Side-chain changes in a nanobody against a helix-turn-helix transcriptional regulator

The target, a helix-turn-helix transcriptional regulator or one domain of it, has the sequence: MADEINEIGDRLRWIREARQMNQATFCRLVKIEQQAWNNYERGTRRISLDQALKVCAKTGASLDFIYRGISSALPHDLAMAIEEQQRKGARRR

The starting binder, a nanobody (VHH), has the sequence: QVQLQESGGGLVQPGGSLRLSCAASGRLSSNDDSSWFRQAPGKEREFVAVALGDDKIAFYADSVQGRFTVSRDDAKNTVYLQMNSLKPEDTAVYYCAIHEAFYGGRSVFYWGQGTQVTVSA

This is the structural model for those sequences.
Amino acid sequence: MADEINEIGDRLRWIREARQMNQATFCRLVKIEQQAWNNYERGTRRISLDQALKVCAKTGASLDFIYRGISSALPHDLAMAIEEQQRKGARRR
Amino acid sequence: QVQLQESGGGLVQPGGSLRLSCAASGRLSSNDDSSWFRQAPGKEREFVAVALGDDKIAFYADSVQGRFTVSRDDAKNTVYLQMNSLKPEDTAVYYCAIHEAFYGGRSVFYWGQGTQVTVSA
Repeated sequence: MADEINEIGDRLRWIREARQMNQATFCRLVKIEQQAWNNYERGTRRISLDQALKVCAKTGASLDFIYRGISSALPHDLAMAIEEQQRKGARRR
Repeated sequence: QVQLQESGGGLVQPGGSLRLSCAASGRLSSNDDSSWFRQAPGKEREFVAVALGDDKIAFYADSVQGRFTVSRDDAKNTVYLQMNSLKPEDTAVYYCAIHEAFYGGRSVFYWGQGTQVTVSA
């Protein structure tokens, strides 16, 4: 059974992949240290609120999506791109 | 609604230079991020460069760092990509993209139609 932190990490990865950026480039965009970001994506550390807000500011993602998986407040273009990444991720898992 | 049109692509020899332009038909906000992506045949679209609107910083993919420069002319509603020291690996269709950074509101992403750059050995 996937734990909550792993699910948060998957959604963070999908947000980054929807922007078509590797971790190094994305971390420069959102101003998060790359090692911390890698820990967030891998589910080894829960992203903090202040770091999640940096992601929201640059991507249009919502805190509800990041922490709870609720997509209803996502901007249309982001929601479409994330749905595509979810389909790819389902094949990988 | 914004429409983007790239221009300035073409055929160039290795070591040459090109400047791509991206003209917007609608108003660009000074807070919008302006970016360039590229797609080579048989490959996924990849990030090239971005000029951040909110803090005026630009950054680049590692493969183009030091060779490419992105800039904006807000008065002309135009984004530029100066490409120097071109390599055959830079051959691709180049796309301009504009997106509004999240600011407590809507994020919108616009794409151009693309312009071909060919660097022939």

The site spans target helices carrying R19, T25, R28, L29 and K58, and loop residues such as Q20, M21, K31 and P75. At the outset, binder D33 (CDR1) and D54 (CDR2) form salt bridges with target K58, and binder D55 pairs with target K31. The binder's framework covers target Q20, M21 and T25, its F59 rests on R28 and L29, and its CDR3 reaches R19, K58 and P75.

All structures and changes in binding described here are computed, not measured. Numbering is sequential along each chain and follows no antibody scheme. Every change is made in the binder, starting from the parent, the best design up to that round.

Round 1. Together, D55->T, S107->K and V108->A are predicted to come out behind the parent. Previously, binder D55 paired with target K31, while in CDR3 S107 lay against target P75 and V108 grazed D77. The variant has no reliable placement. Removing an acid and adding a base may suit this lysine- and arginine-rich site poorly, but the effects cannot be separated.

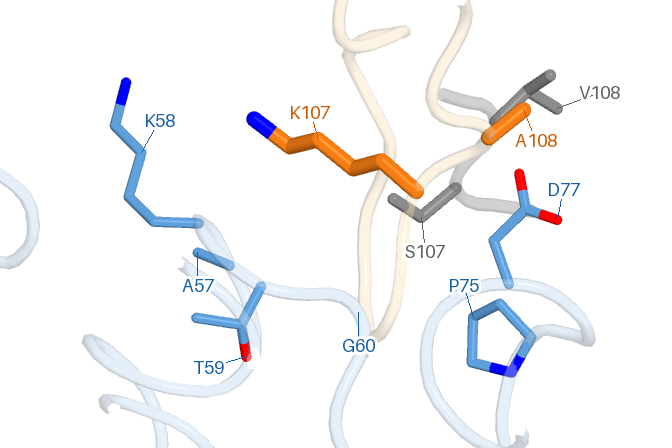
S107->K and V108->A on the parent's pose near target K58, P75 and D77, with old side chains gray, new ones orange and target residues blue. In every panel, a dashed line is a polar contact in that particular model; only those that persist from model to model count as bonds in the text.

Round 2. With I57->T in CDR2, predicted affinity improves over the parent. Neither isoleucine nor the smaller, more polar threonine touches the target consistently, so the contacts do not explain the gain. The change is carried forward.

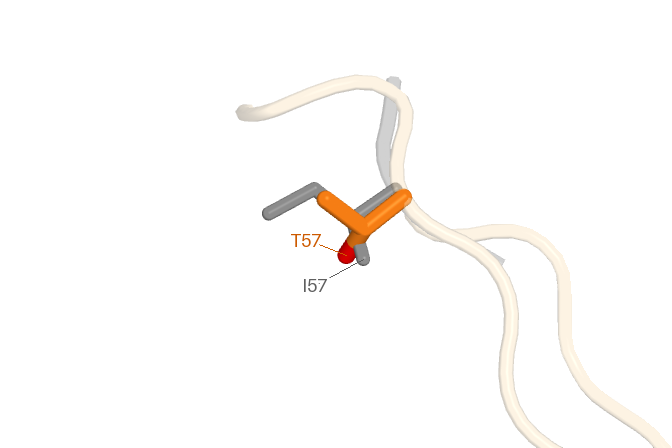
I57->T, with no target residue near enough to draw.

Round 3. The combination D54->A, D55->Y and F109->Y is flagged for a large predicted loss of affinity. The binder's aspartates had paired with target K58 and K31, and its F109 had packed against R19. No dependable pose remains. Lost charge pairing is a plausible cause, although the CDR3 change may contribute. The parent stays.

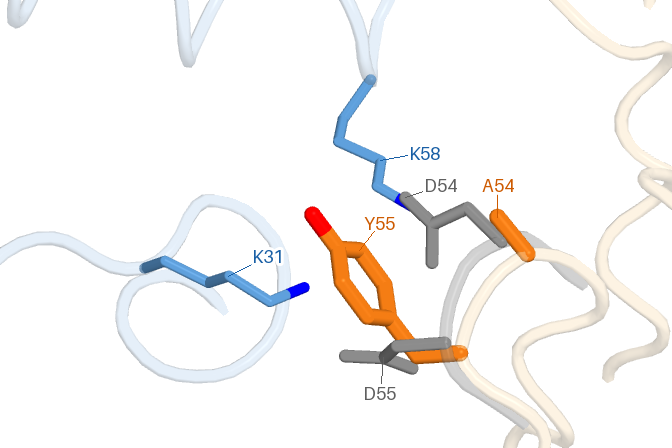
D54->A and D55->Y on the parent's pose, beside target K31 and K58.

Round 4. The variant S107->R shows a large loss in computed affinity. The serine lightly touched target T59, G60 and P75, whereas the arginine variant cannot be placed with confidence. A long, charged side chain probably finds too little room against this stretch of the target.

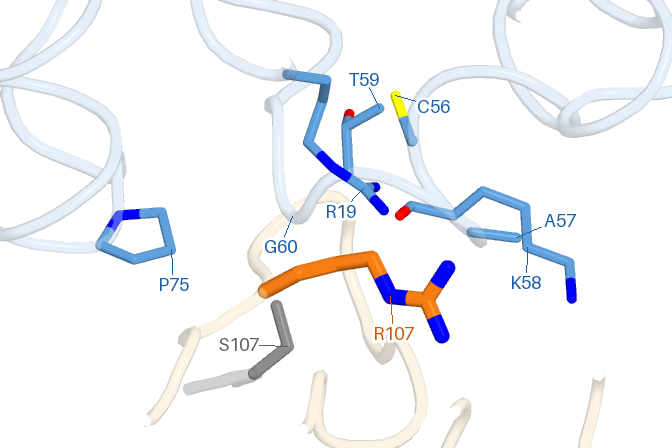
S107->R on the parent's pose, near target C56 to G60 and P75.

Round 5. In silico, A58->Y in CDR2 should lower affinity. The binder's alanine only brushed target R28, and the tyrosine makes no lasting contact. The ring adds bulk without adding interface, though such a small contact change hardly explains the decline. It is not kept.

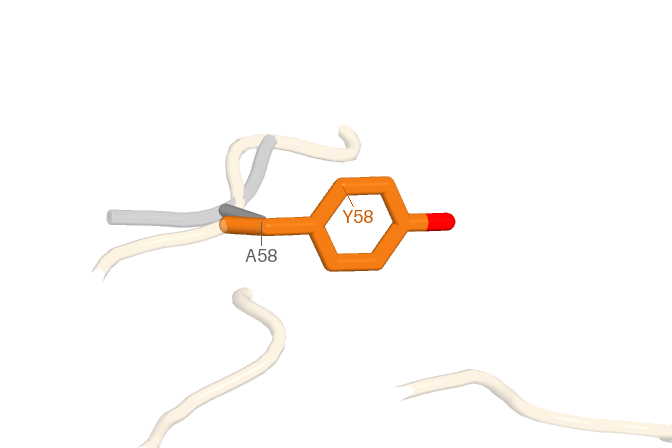
A58->Y, with no target residue within drawing range.

Round 6. With F109->W in CDR3, predicted binding rises sharply. Tryptophan keeps the packing on target R19 and adds a hydrogen bond to the backbone of target K58, presumably through the indole NH that phenylalanine lacks. Binder H99 gives up its own hydrogen bond and packing there. Meanwhile binder R45 gains a hydrogen bond to target Q20, and binder R106 settles against C56 and G60. This variant becomes the parent.

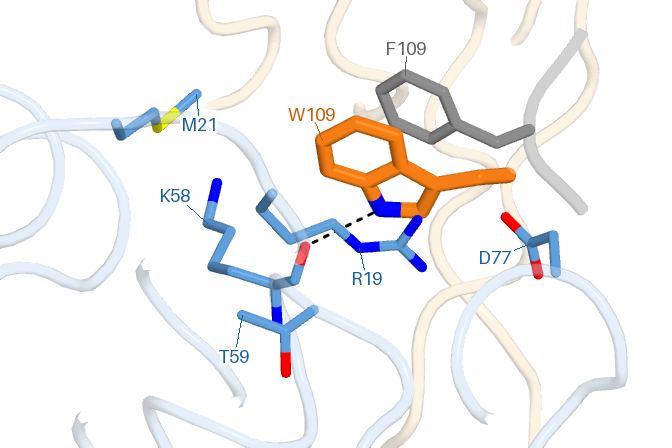
F109->W among target R19, M21, K58, T59 and D77.

Round 7. If tested, E100->R in CDR3 is expected to fall far behind the parent. Neither residue holds a steady contact. Nearby, however, binder R106 loses its packing on target C56, G60 and S62, while binder S107 gains a hydrogen bond to the C56 backbone. The charge reversal may act indirectly by reshaping the loop. It is discarded.

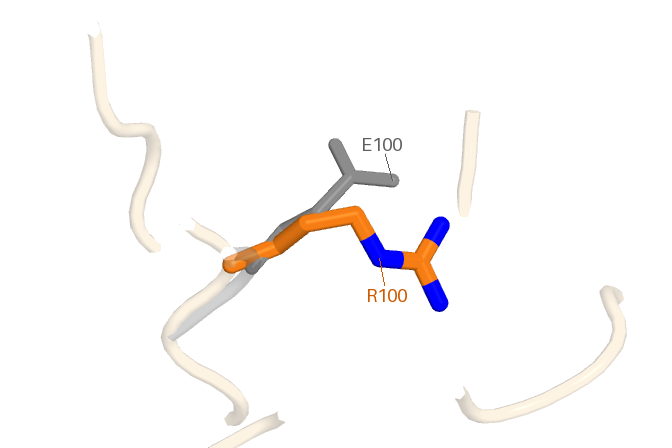
E100->R, with no target residue close enough to show.

Round 8. Under D55->E, F59->K and G105->S, predicted affinity is greatly diminished. In the parent, binder D55 pairs with target K31, F59 covers T25, R28 and L29, and G105 bonds backbone to backbone with A57. The variant lacks a credible pose. Lysine beside target R28 could be repelled, but this round isolates no single cause.

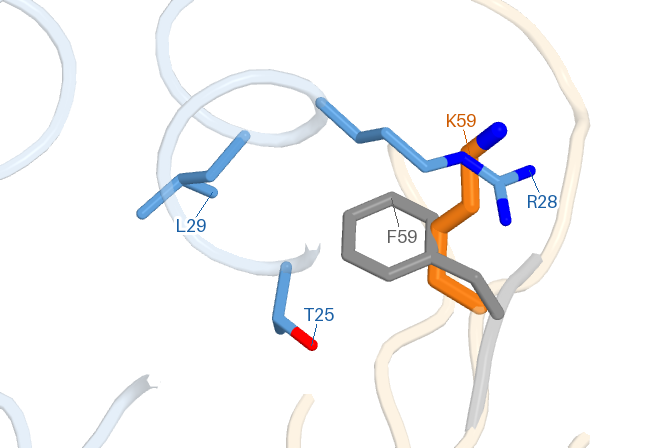
F59->K on the parent's pose, facing target T25, R28 and L29.

Round 9. The flag on D54->T is a large predicted loss of affinity. The aspartate bridged to both K31 and K58 of the target. Threonine instead hydrogen-bonds to the backbone of target A57 and K58, with the binder sitting in a different pose. A neutral hydroxyl apparently cannot replace a carboxylate between these lysines, and the parent stands.

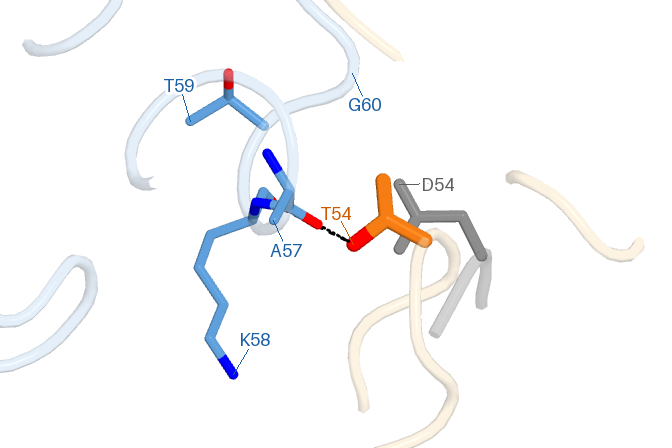
D54->T near target A57 to G60, with the parent laid onto the new pose.

Round 10. The variant G105->A in CDR3 shows essentially no change in computed affinity. Glycine's backbone hydrogen bond with target A57 gives way to light contact with C56 and A57. That bond therefore seems dispensable and a methyl group tolerable, but the parent keeps its glycine.

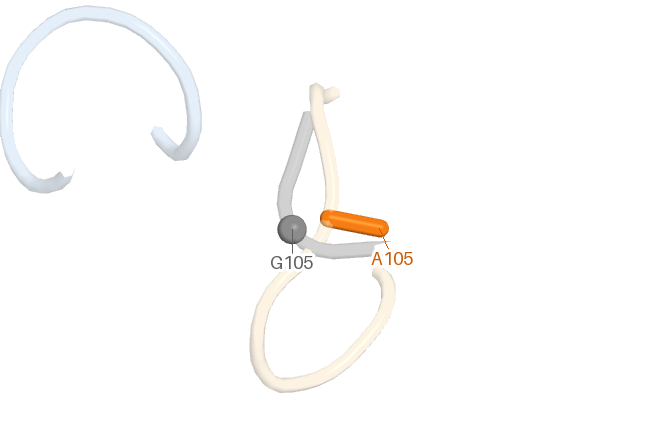
G105->A, with no target residue drawn.

Round 11. In silico, D54->P should lower affinity severely. The salt bridges to target K31 and K58 depend on the aspartate, and the proline variant finds no trustworthy pose. Proline may distort CDR2, but like threonine it also removes the charge, which is the simpler shared explanation.

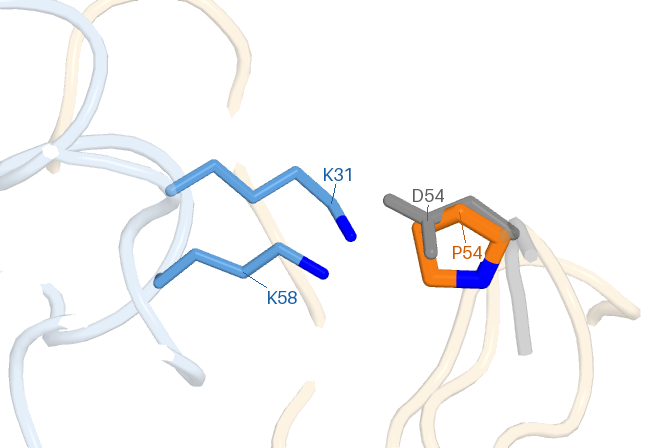
D54->P on the parent's pose, beside target K31 and K58.

Round 12. With H99->D in CDR3, modelled binding drops steeply. The histidine by now only skims target L29 and K58, yet the aspartate variant has no reliable placement. A carboxylate may be costly to bury near the leucine. An added acid is thus not automatically favored near a target lysine.

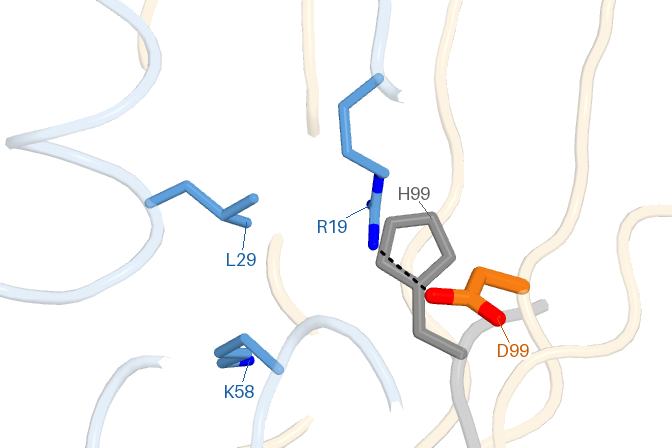
H99->D near target R19, L29 and K58.

Round 13. Were W109->Y tested, it is predicted to trail the parent by a wide margin. Tyrosine still packs on target R19 but misses the hydrogen bond to the K58 backbone. Binder F37 also loses its packing on target Q20, R45 its hydrogen bond there, and R106 its packing on C56. As with phenylalanine, an aromatic ring seems insufficient without the indole's shape and donor, so tryptophan stays.

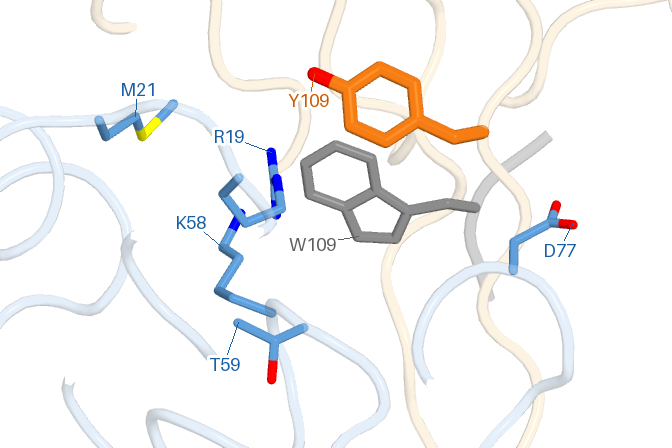
W109->Y among target R19, M21, K58, T59 and D77.

Round 14. For D55->E alone, predicted affinity is much reduced. The aspartate formed a salt bridge with target K31, and no convincing pose emerges with glutamate. Since the charge is conserved, side-chain length probably matters. This change could by itself account for the loss in round 8.

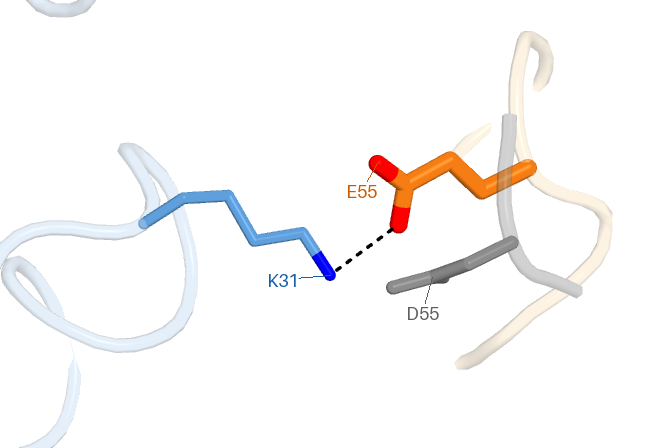
D55->E beside target K31.

Round 15. The change F59->A in CDR2 points to a predicted loss of affinity. The ring packed on target T25, R28 and L29, whereas alanine merely grazes T25 and R28. Binder R45 also leaves target Q20. New packing by binder E44, F47 and L52, on target K88, Q20 and R28 respectively, apparently does not make up for the uncovered helix surface. Phenylalanine is retained.

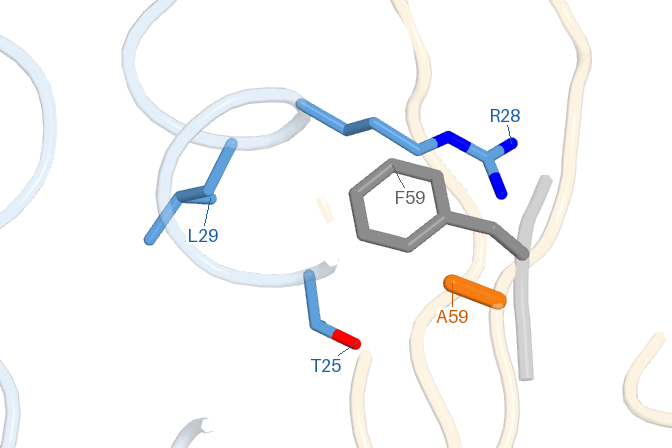
F59->A opposite target T25, R28 and L29.

Round 16. The variant S107->F registers a large loss in computed affinity. In this parent, the serine hydrogen-bonds to the target backbone from C56 to G60. Phenylalanine trades those bonds for packing on T59, G60 and P75. Binder H99 and W109 gain packing, but binder D54 loses target K31, R45 its bond to Q20, and R106 its contact with C56. As with arginine, bulk probably prevents a close approach.

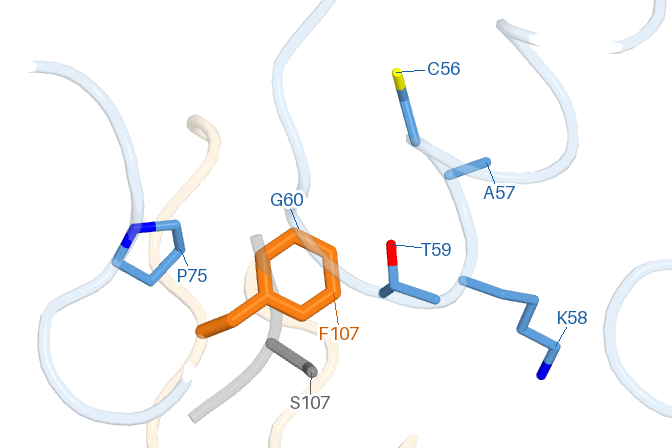
S107->F near target C56 to G60 and P75, with the parent laid onto the new pose.

Round 17. In silico, the CDR3 changes H99->T, Y103->G and V108->I together should raise affinity. Threonine just touches target K58, where histidine also brushed L29, and positions 103 and 108 make no persistent contact before or after. Binder R106 exchanges packing on target C56 and G60 for a hydrogen bond to the A61 backbone, and S107 loses its backbone bond with C56. The loop may sit more favorably, but no single change can be credited. All three are carried forward.

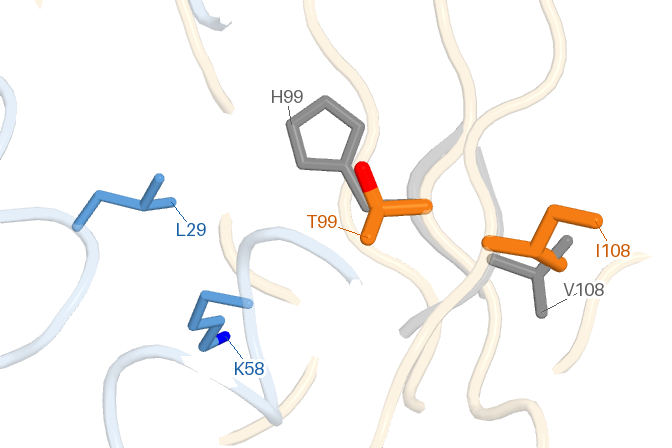
H99->T and V108->I, with target L29 and K58.

Round 18. With D33->S, G105->S and S107->N, predicted binding falls heavily. Binder D33 had paired with target K58, G105 had bonded to the backbone of A57, and S107 to that of A57 and G60. The variant cannot be positioned reliably. Lost charge and a crowded CDR3 are both possible causes.

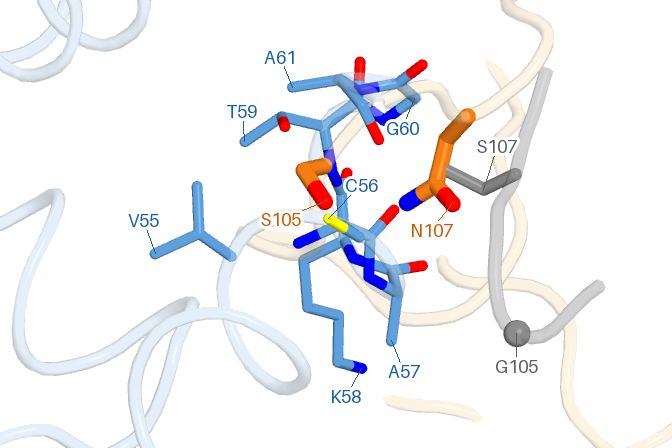
G105->S and S107->N on the parent's pose, along target V55 to A61.

Round 19. If tested, D33->Y in CDR1 is expected to finish well behind the parent. Tyrosine cannot reproduce the aspartate's salt bridge with target K58, and no secure pose results. The missing charge, the added bulk or both may be responsible.

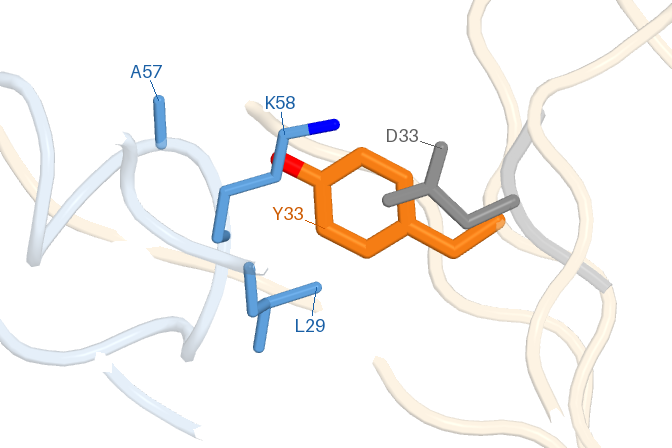
D33->Y on the parent's pose, near target L29, A57 and K58.

The best design comes from round 17 and carries I57->T, H99->T, Y103->G, V108->I and F109->W. Its interface is confidently modelled, and its predicted binding is far better than at the start. Its sequence is: QVQLQESGGGLVQPGGSLRLSCAASGRLSSNDDSSWFRQAPGKEREFVAVALGDDKTAFYADSVQGRFTVSRDDAKNTVYLQMNSLKPEDTAVYYCAITEAFGGGRSIWYWGQGTQVTVSA

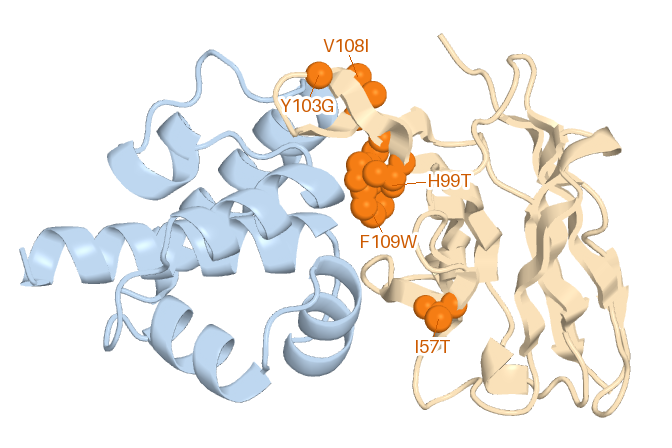
The final complex, with the target pale blue, the binder pale orange and side chains that differ from the start as orange spheres.

The predictions favor a binder that meets the target's lysines with short acids: D33 and D54 at target K58, and D55 at K31. They favor a broad hydrophobic side chain, F59, over target T25, R28 and L29, and tryptophan at binder 109 to pack on R19 while bonding to the K58 backbone. A small polar residue, S107, suits the target backbone at A57 and G60, with binder R106 bonding to that of G60, A61 and A73. The framework completes the modelled interface, with F37 and R45 on target Q20, F47 on M21 and T25, E44 paired with K88, and W111 bonded to D77.

The predictions disfavor replacing the key aspartates, even with glutamate at 55, and disfavor a smaller ring at 109 or alanine at 59. Bulk at binder 58 or 107, aspartate at 99 and arginine at 100 also fare poorly. Positions with little direct contact still merit attention, since threonine at binder 57 and the joint changes at 99, 103 and 108 improve computed binding.